# Reshaping a minibinder against a tick carboxypeptidase inhibitor

The starting design was an 85-residue helical minibinder that rested its second and third helices against the carboxypeptidase inhibitor of Rhipicephalus bursa. All structures and binding effects here were computed, and none was checked by experiment.

Target sequence: NECVSKGFGCLPQSDCPQEARLSYGGCSTVCCDLSKLTGCKGKGGECNPLDRQCKELQAESASCGKGQKCCVWLH

Starting design: SARVYAEVAAEMAKKYPEYKGHLLQFGAFFEHLGEEIVKAGLDPAKVRELARALKRRLQRRYEGVDSRFLDDLLRRFVERFIASQ

The two are predicted to dock like this:
Amino acid sequence: NECVSKGFGCLPQSDCPQEARLSYGGCSTVCCDLSKLTGCKGKGGECNPLDRQCKELQAESASCGKGQKCCVWLH
Amino acid sequence: SARVYAEVAAEMAKKYPEYKGHLLQFGAFFEHLGEEIVKAGLDPAKVRELARALKRRLQRRYEGVDSRFLDDLLRRFVERFIASQ
């Protein structure tokens, strides 16, 4: 698709802040400039409650705010 | 496993320049994969299942990523990671 061929990523809307969103086509999600993502999402993680069992990206957990940690999943 | 992924990612970025941003996003997933491969005792059947699971996870999160790119990336990483053990 156009977005990926231009070197960008199709990501769920919740994973792409407005300032990173691009108008290139081909995504059923949103086209996202991956280089503009920072913190937890910039490393491919997702912010989750502290009691959730996951692989934590400890260096990025501060970007999630109080009561959350940065998680990455294989499945 | 971070060193193995960094080497493989550099090769993949040359072969697939359009995936350079994705390759930067994937690092933590591949560190996690390496940890799980060690926990599985390098068992080939479990390693294949772990690689398949990660492929499906990446395909779900990153729409439109070419299966051939992911297969190549996973093959190179797994081969190098196991050889490094």

On binder helix 2, Phe29 lay against target Gly44 and Val72, while Glu35 paired with target Lys55. On helix 3, Leu54 met target Leu74, and Arg61 formed a salt bridge with target Asp15. In the following loop, Glu63 hydrogen-bonded to target Cys10, Ser28 and Thr29.

Each mutant carried binder substitutions and was compared with the working design, the best one up to that point.

## His32 to Glu

The His32 to Glu mutant was predicted to bind worse. This helix 2 position still touched target Lys55 and Leu74, and even gained a salt bridge to that lysine. Placing another negative charge near the binder's own Glu31, Glu35 and Glu36 may have cost more than the bridge returned.

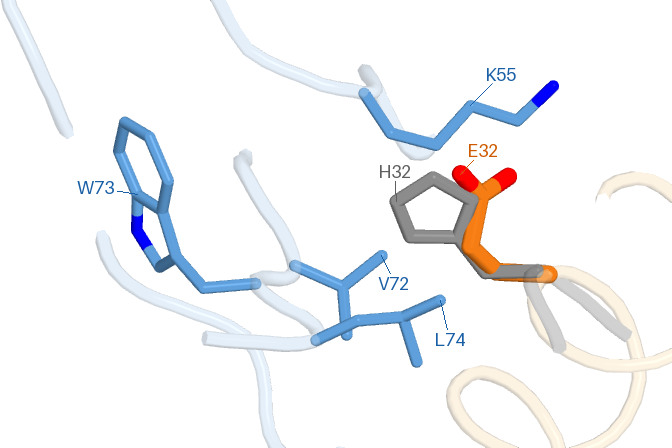
His32 to Glu, with the old side chain gray, the new one orange, and target Lys55, Val72, Trp73 and Leu74 blue. The close-ups each come from a single predicted structure, whose polar contacts are dashed; some don't hold up in repeat predictions, and the text doesn't count them.

## Glu18 to Gln and Tyr19 to Ile

The binder bearing Glu18 to Gln and Tyr19 to Ile performed like the working design in the predictions and was not kept. Loop residue 18 still only grazed target Val4, Ser5 and Gly7, while Ile19 gave up most of tyrosine's contact with Val4, suggesting that this contact was dispensable.

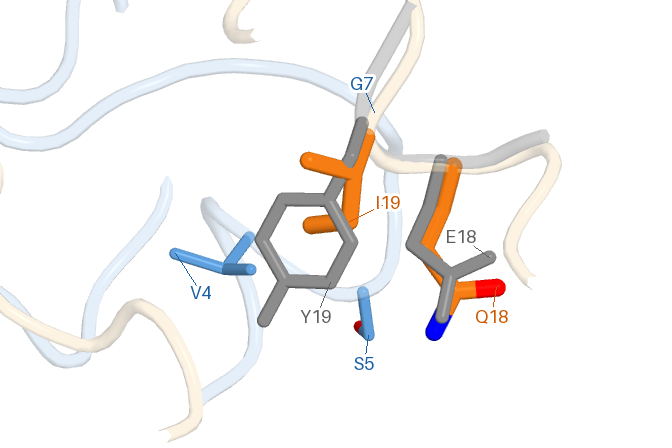
Glu18 to Gln and Tyr19 to Ile beside target Val4, Ser5 and Gly7.

## Arg52 to Lys

With Arg52 to Lys, predicted binding dropped. Neither side chain at this helix 3 position consistently reached the target. Binder Arg57 lost its salt bridge to target Glu46 amid other shifts, but the contacts offered no clear explanation.

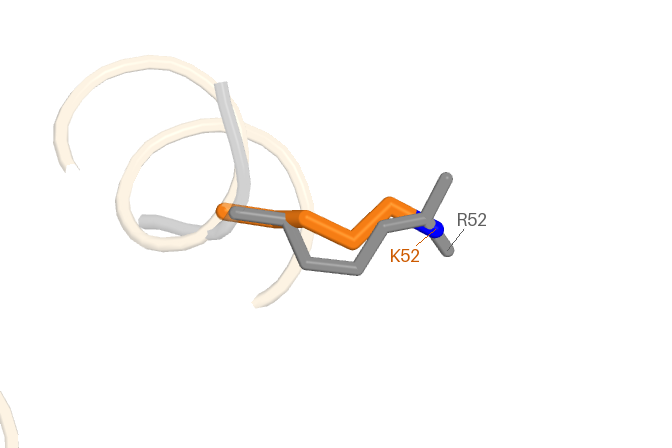
Arg52 to Lys, with no target residue near enough to draw.

## His32 to Tyr

Changing His32 to Tyr left the modelled grip about as it was, so histidine stayed. The larger ring added target Val72 and Trp73 to the existing contacts with Lys55 and Leu74. Covering more surface here apparently brought little benefit.

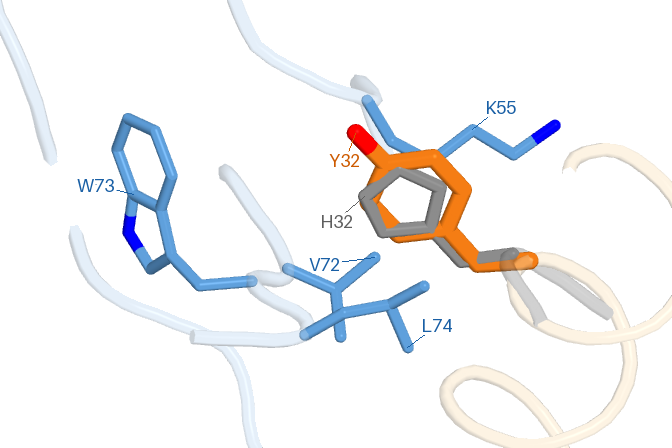
His32 to Tyr beside target Lys55, Val72, Trp73 and Leu74.

## Leu33 to Thr

The prediction for Leu33 to Thr was that it probably bound worse. Leucine had brushed target Leu74, and threonine merely brushed target Trp73. Threonine branches close to the backbone and generally suits helices less well, so it may have unsettled helix 2.

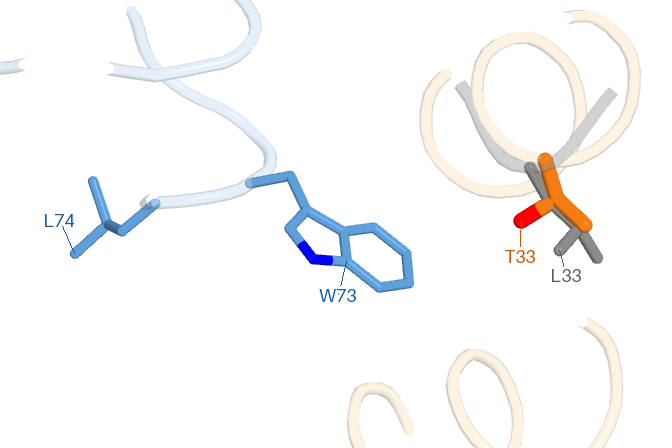
Leu33 to Thr near target Trp73 and Leu74.

## Gly21 to Ile

The binder carrying Gly21 to Ile was predicted to underperform the working design. Glycine, on helix 2, had hardly reached target Leu34, whereas isoleucine settled against it. That hydrophobic contact looked sensible, but isoleucine's branched shape may have fitted the site awkwardly.

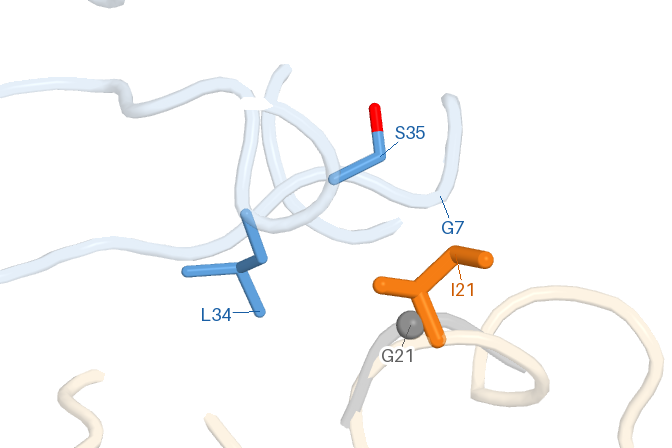
Gly21 to Ile beside target Gly7, Leu34 and Ser35.

## Ser67 to Asp

Given Ser67 to Asp, computed binding rose, and this mutant became the working design. Neither residue at this helix 4 position made lasting contact with the target. Binder His32 gained a hydrogen bond to the backbone of target Val72, so the effect may have been indirect, though its cause remained unclear.

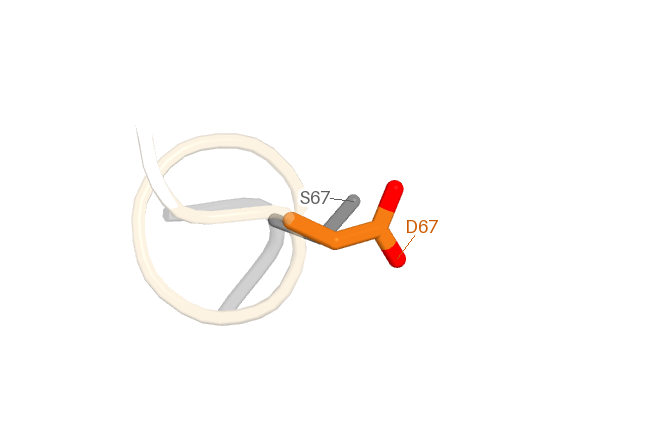
Ser67 to Asp, with no target residue within drawing range.

## Glu63 to Ser

Altering Glu63 to Ser loosened the predicted grip. Glutamate had nestled against target Cys10, Cys27 and Ser28, hydrogen-bonding to both backbone and side chains of Ser28 and Thr29. Serine retained only the backbone-to-backbone bond with Cys10, presumably being too short to reach the rest.

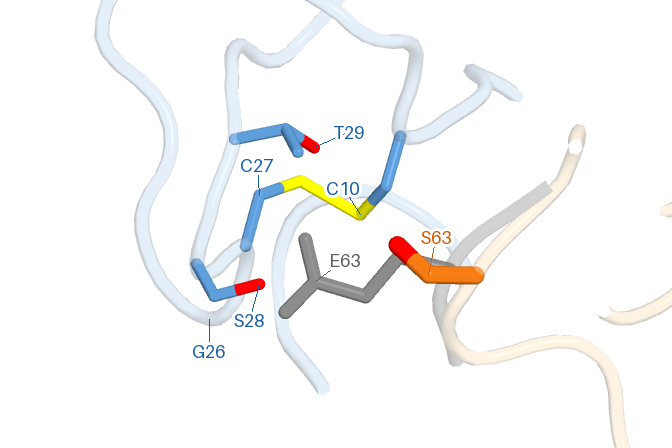
Glu63 to Ser beside target Cys10, Cys27, Ser28 and Thr29.

## Glu63 to Pro

The Glu63 to Pro mutant was predicted to bind far worse. Proline touched target Cys10 but lost the bonds to target Ser28 and Thr29, along with the backbone bond that serine had preserved. Proline has no amide hydrogen to donate and restricts the loop's shape, which plausibly explained the larger loss.

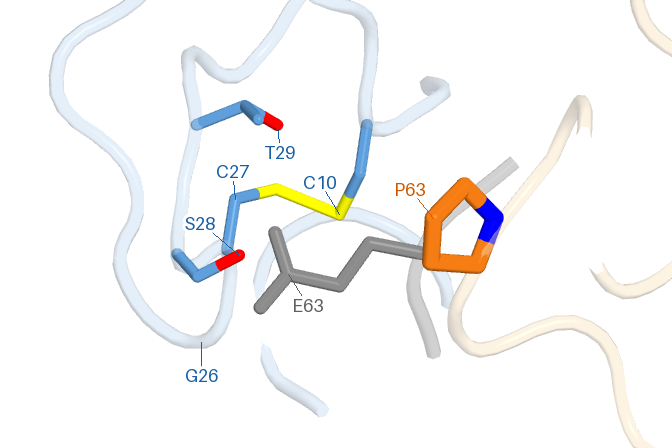
Glu63 to Pro beside target Cys10, Cys27, Ser28 and Thr29.

## Phe29 to Leu and Gly64 to Phe

The binder bearing Phe29 to Leu and Gly64 to Phe probably underperformed the working design in predicted binding. Leu29 kept target Val72 but lost Gly44. In the loop, Phe64 lay against target Asn1 and Cys10, where glycine had only skimmed Asn1 and Val4. Either substitution could have been responsible.

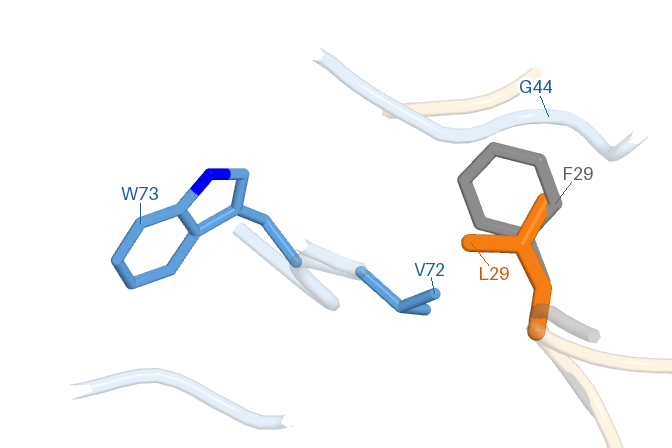
Phe29 to Leu beside target Gly44, Val72 and Trp73.

## His32 to Lys

With His32 to Lys, predicted binding rose, and the substitution joined Asp67 in the working design. Lysine kept the contacts with target Lys55 and Leu74 but lost the hydrogen bond to Val72, while binder Glu31 came against target Lys55. With glutamate worse, tyrosine level and lysine better, a reasonable inference was that positive charge complemented this acidic stretch of the binder's helix.

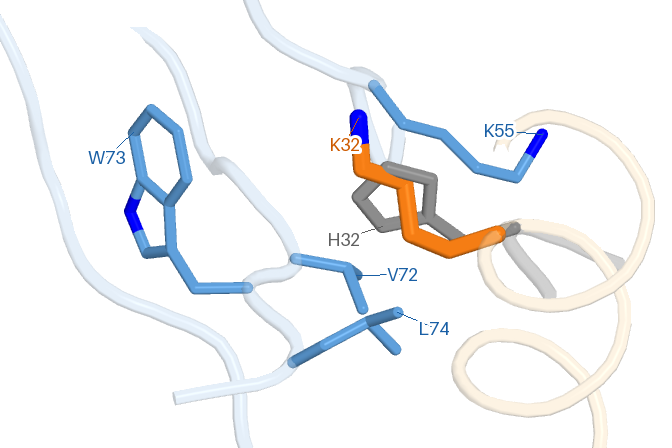
His32 to Lys beside target Lys55, Val72, Trp73 and Leu74.

## Glu18 to Pro and Gly21 to Leu

The binder was altered by Glu18 to Pro and Gly21 to Leu. Its modelled grip tightened, and both were carried forward. Pro18 touched target Ser5, as glutamate by then did. Leu21 spread across target Phe8, Leu34 and Ser35, where glycine had scarcely met Leu34. Leucine branches farther from the backbone than isoleucine and may have fitted this largely hydrophobic patch better, although the pair shared the credit.

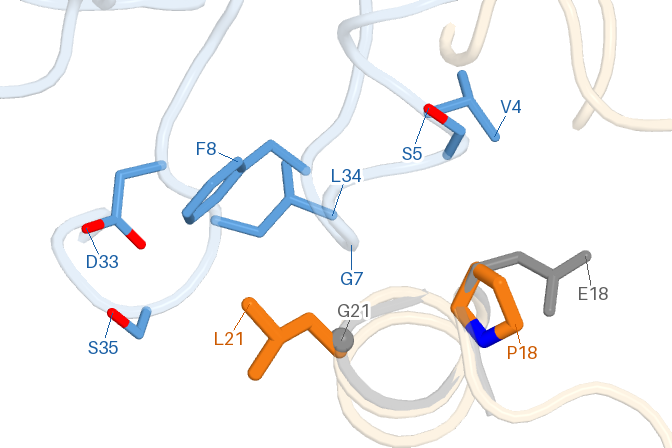
Gly21 to Leu and Glu18 to Pro near target Ser5, Phe8, Leu34 and Ser35.

## Phe29 to Ile

The Phe29 to Ile mutant was expected to bind about the same and was not adopted. Isoleucine preserved the contacts with target Gly44 and Val72, suggesting that a hydrophobic side chain could serve here without an aromatic ring.

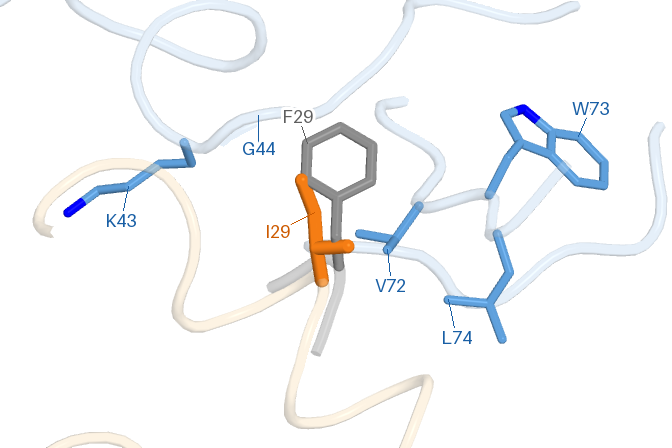
Phe29 to Ile beside target Gly44, Val72, Trp73 and Leu74.

## Leu24 to Gly and Phe29 to Lys

The binder with Leu24 to Gly and Phe29 to Lys fell short of the working design in predicted binding. Leu24 had made no stable target contact, and glycine only grazed target Gly42. Lys29 still touched target Val72 and now hydrogen-bonded to the backbone of Gly44. Partly burying a charge, or making helix 2 more flexible with glycine, could each have been costly.

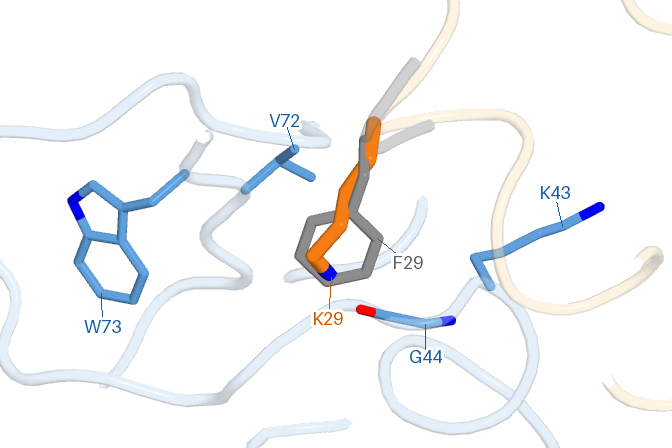
Phe29 to Lys beside target Lys43, Gly44, Val72 and Trp73.

## Pro18 to Ala

Given Pro18 to Ala, computed binding stayed level, and proline was retained. Alanine exchanged the contact with target Ser5 for glancing approaches to Val4, Ser5 and Gly7. Proline thus seemed unnecessary, pointing toward Leu21 as the source of the earlier gain, though removing Glu18 might also have mattered.

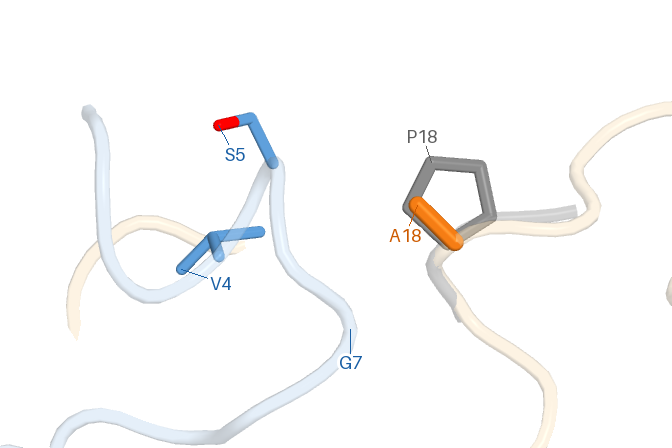
Pro18 to Ala near target Val4, Ser5 and Gly7.

## Leu54 to Gly

Changing Leu54 to Gly loosened the predicted grip. Leucine had rested on target Leu74, which glycine could hardly reach. The loss likely reflected missing hydrophobic contact, a less stable helix 3, or both.

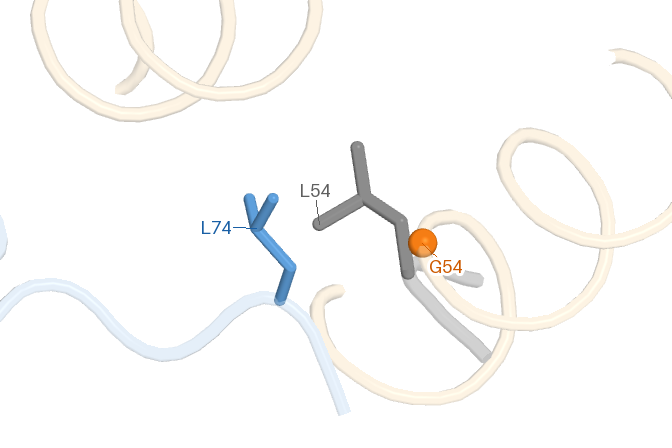
Leu54 to Gly beside target Leu74.

## Gln25 to Arg and Gln59 to Glu

The mutant combining Gln25 to Arg and Gln59 to Glu was predicted to bind far worse. On helix 2, Arg25 kept glutamine's contact with target Leu34 and added hydrogen bonds to the backbone of Leu34 and Leu37, but brought positive charge close to target Lys43. Repulsion was a plausible cause. Residue 59 on helix 3 had no regular target contact in either form, yet could not be ruled out.

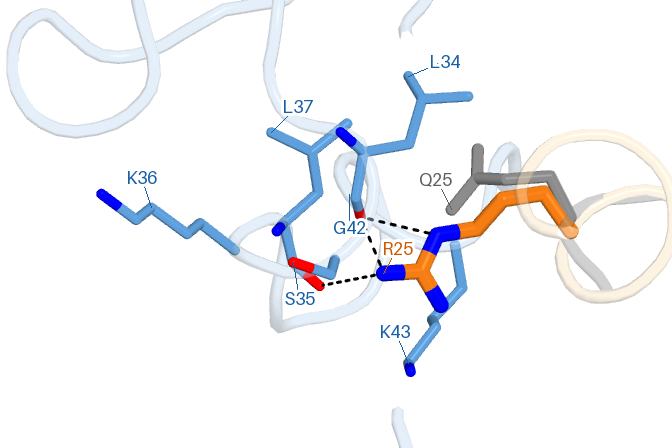
Gln25 to Arg beside target Leu34, Leu37, Gly42 and Lys43.

## The resulting design and the target's preferences

The best design combined Glu18 to Pro, Gly21 to Leu, His32 to Lys and Ser67 to Asp. It was predicted to bind far better than the starting design, with a confidently modelled interface.

Final design: SARVYAEVAAEMAKKYPPYKLHLLQFGAFFEKLGEEIVKAGLDPAKVRELARALKRRLQRRYEGVDDRFLDDLLRRFVERFIASQ

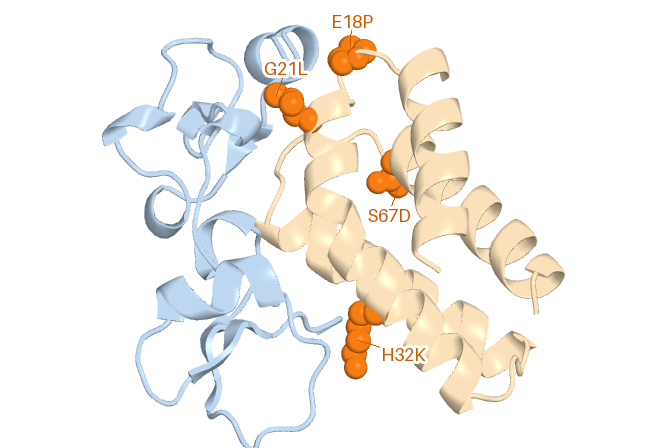
The whole final complex, with the target pale blue, the binder pale orange and the substituted side chains as orange spheres.

The predictions favored a polar anchor at binder position 63, where glutamate bonded to target Ser28 and Thr29 while its backbone paired with Cys10. They also favored hydrophobic side chains along the helices: leucine at 21 against target Phe8 and Leu34, phenylalanine or isoleucine at 29 against target Gly44 and Val72, and leucine at 54 against target Leu74. Lysine did best of the residues tried at 32, beside the salt bridges from binder Glu31 and Glu35 to target Lys55. Away from the interface, binder Asp67 and Arg52 were preferred for unclear reasons.

The predictions argued against serine and especially proline at binder position 63, glutamate at 32, isoleucine at 21, glycine at 54 and probably threonine at 33. Positive charge at 25 or 29 also looked risky, although each was tried only alongside another substitution.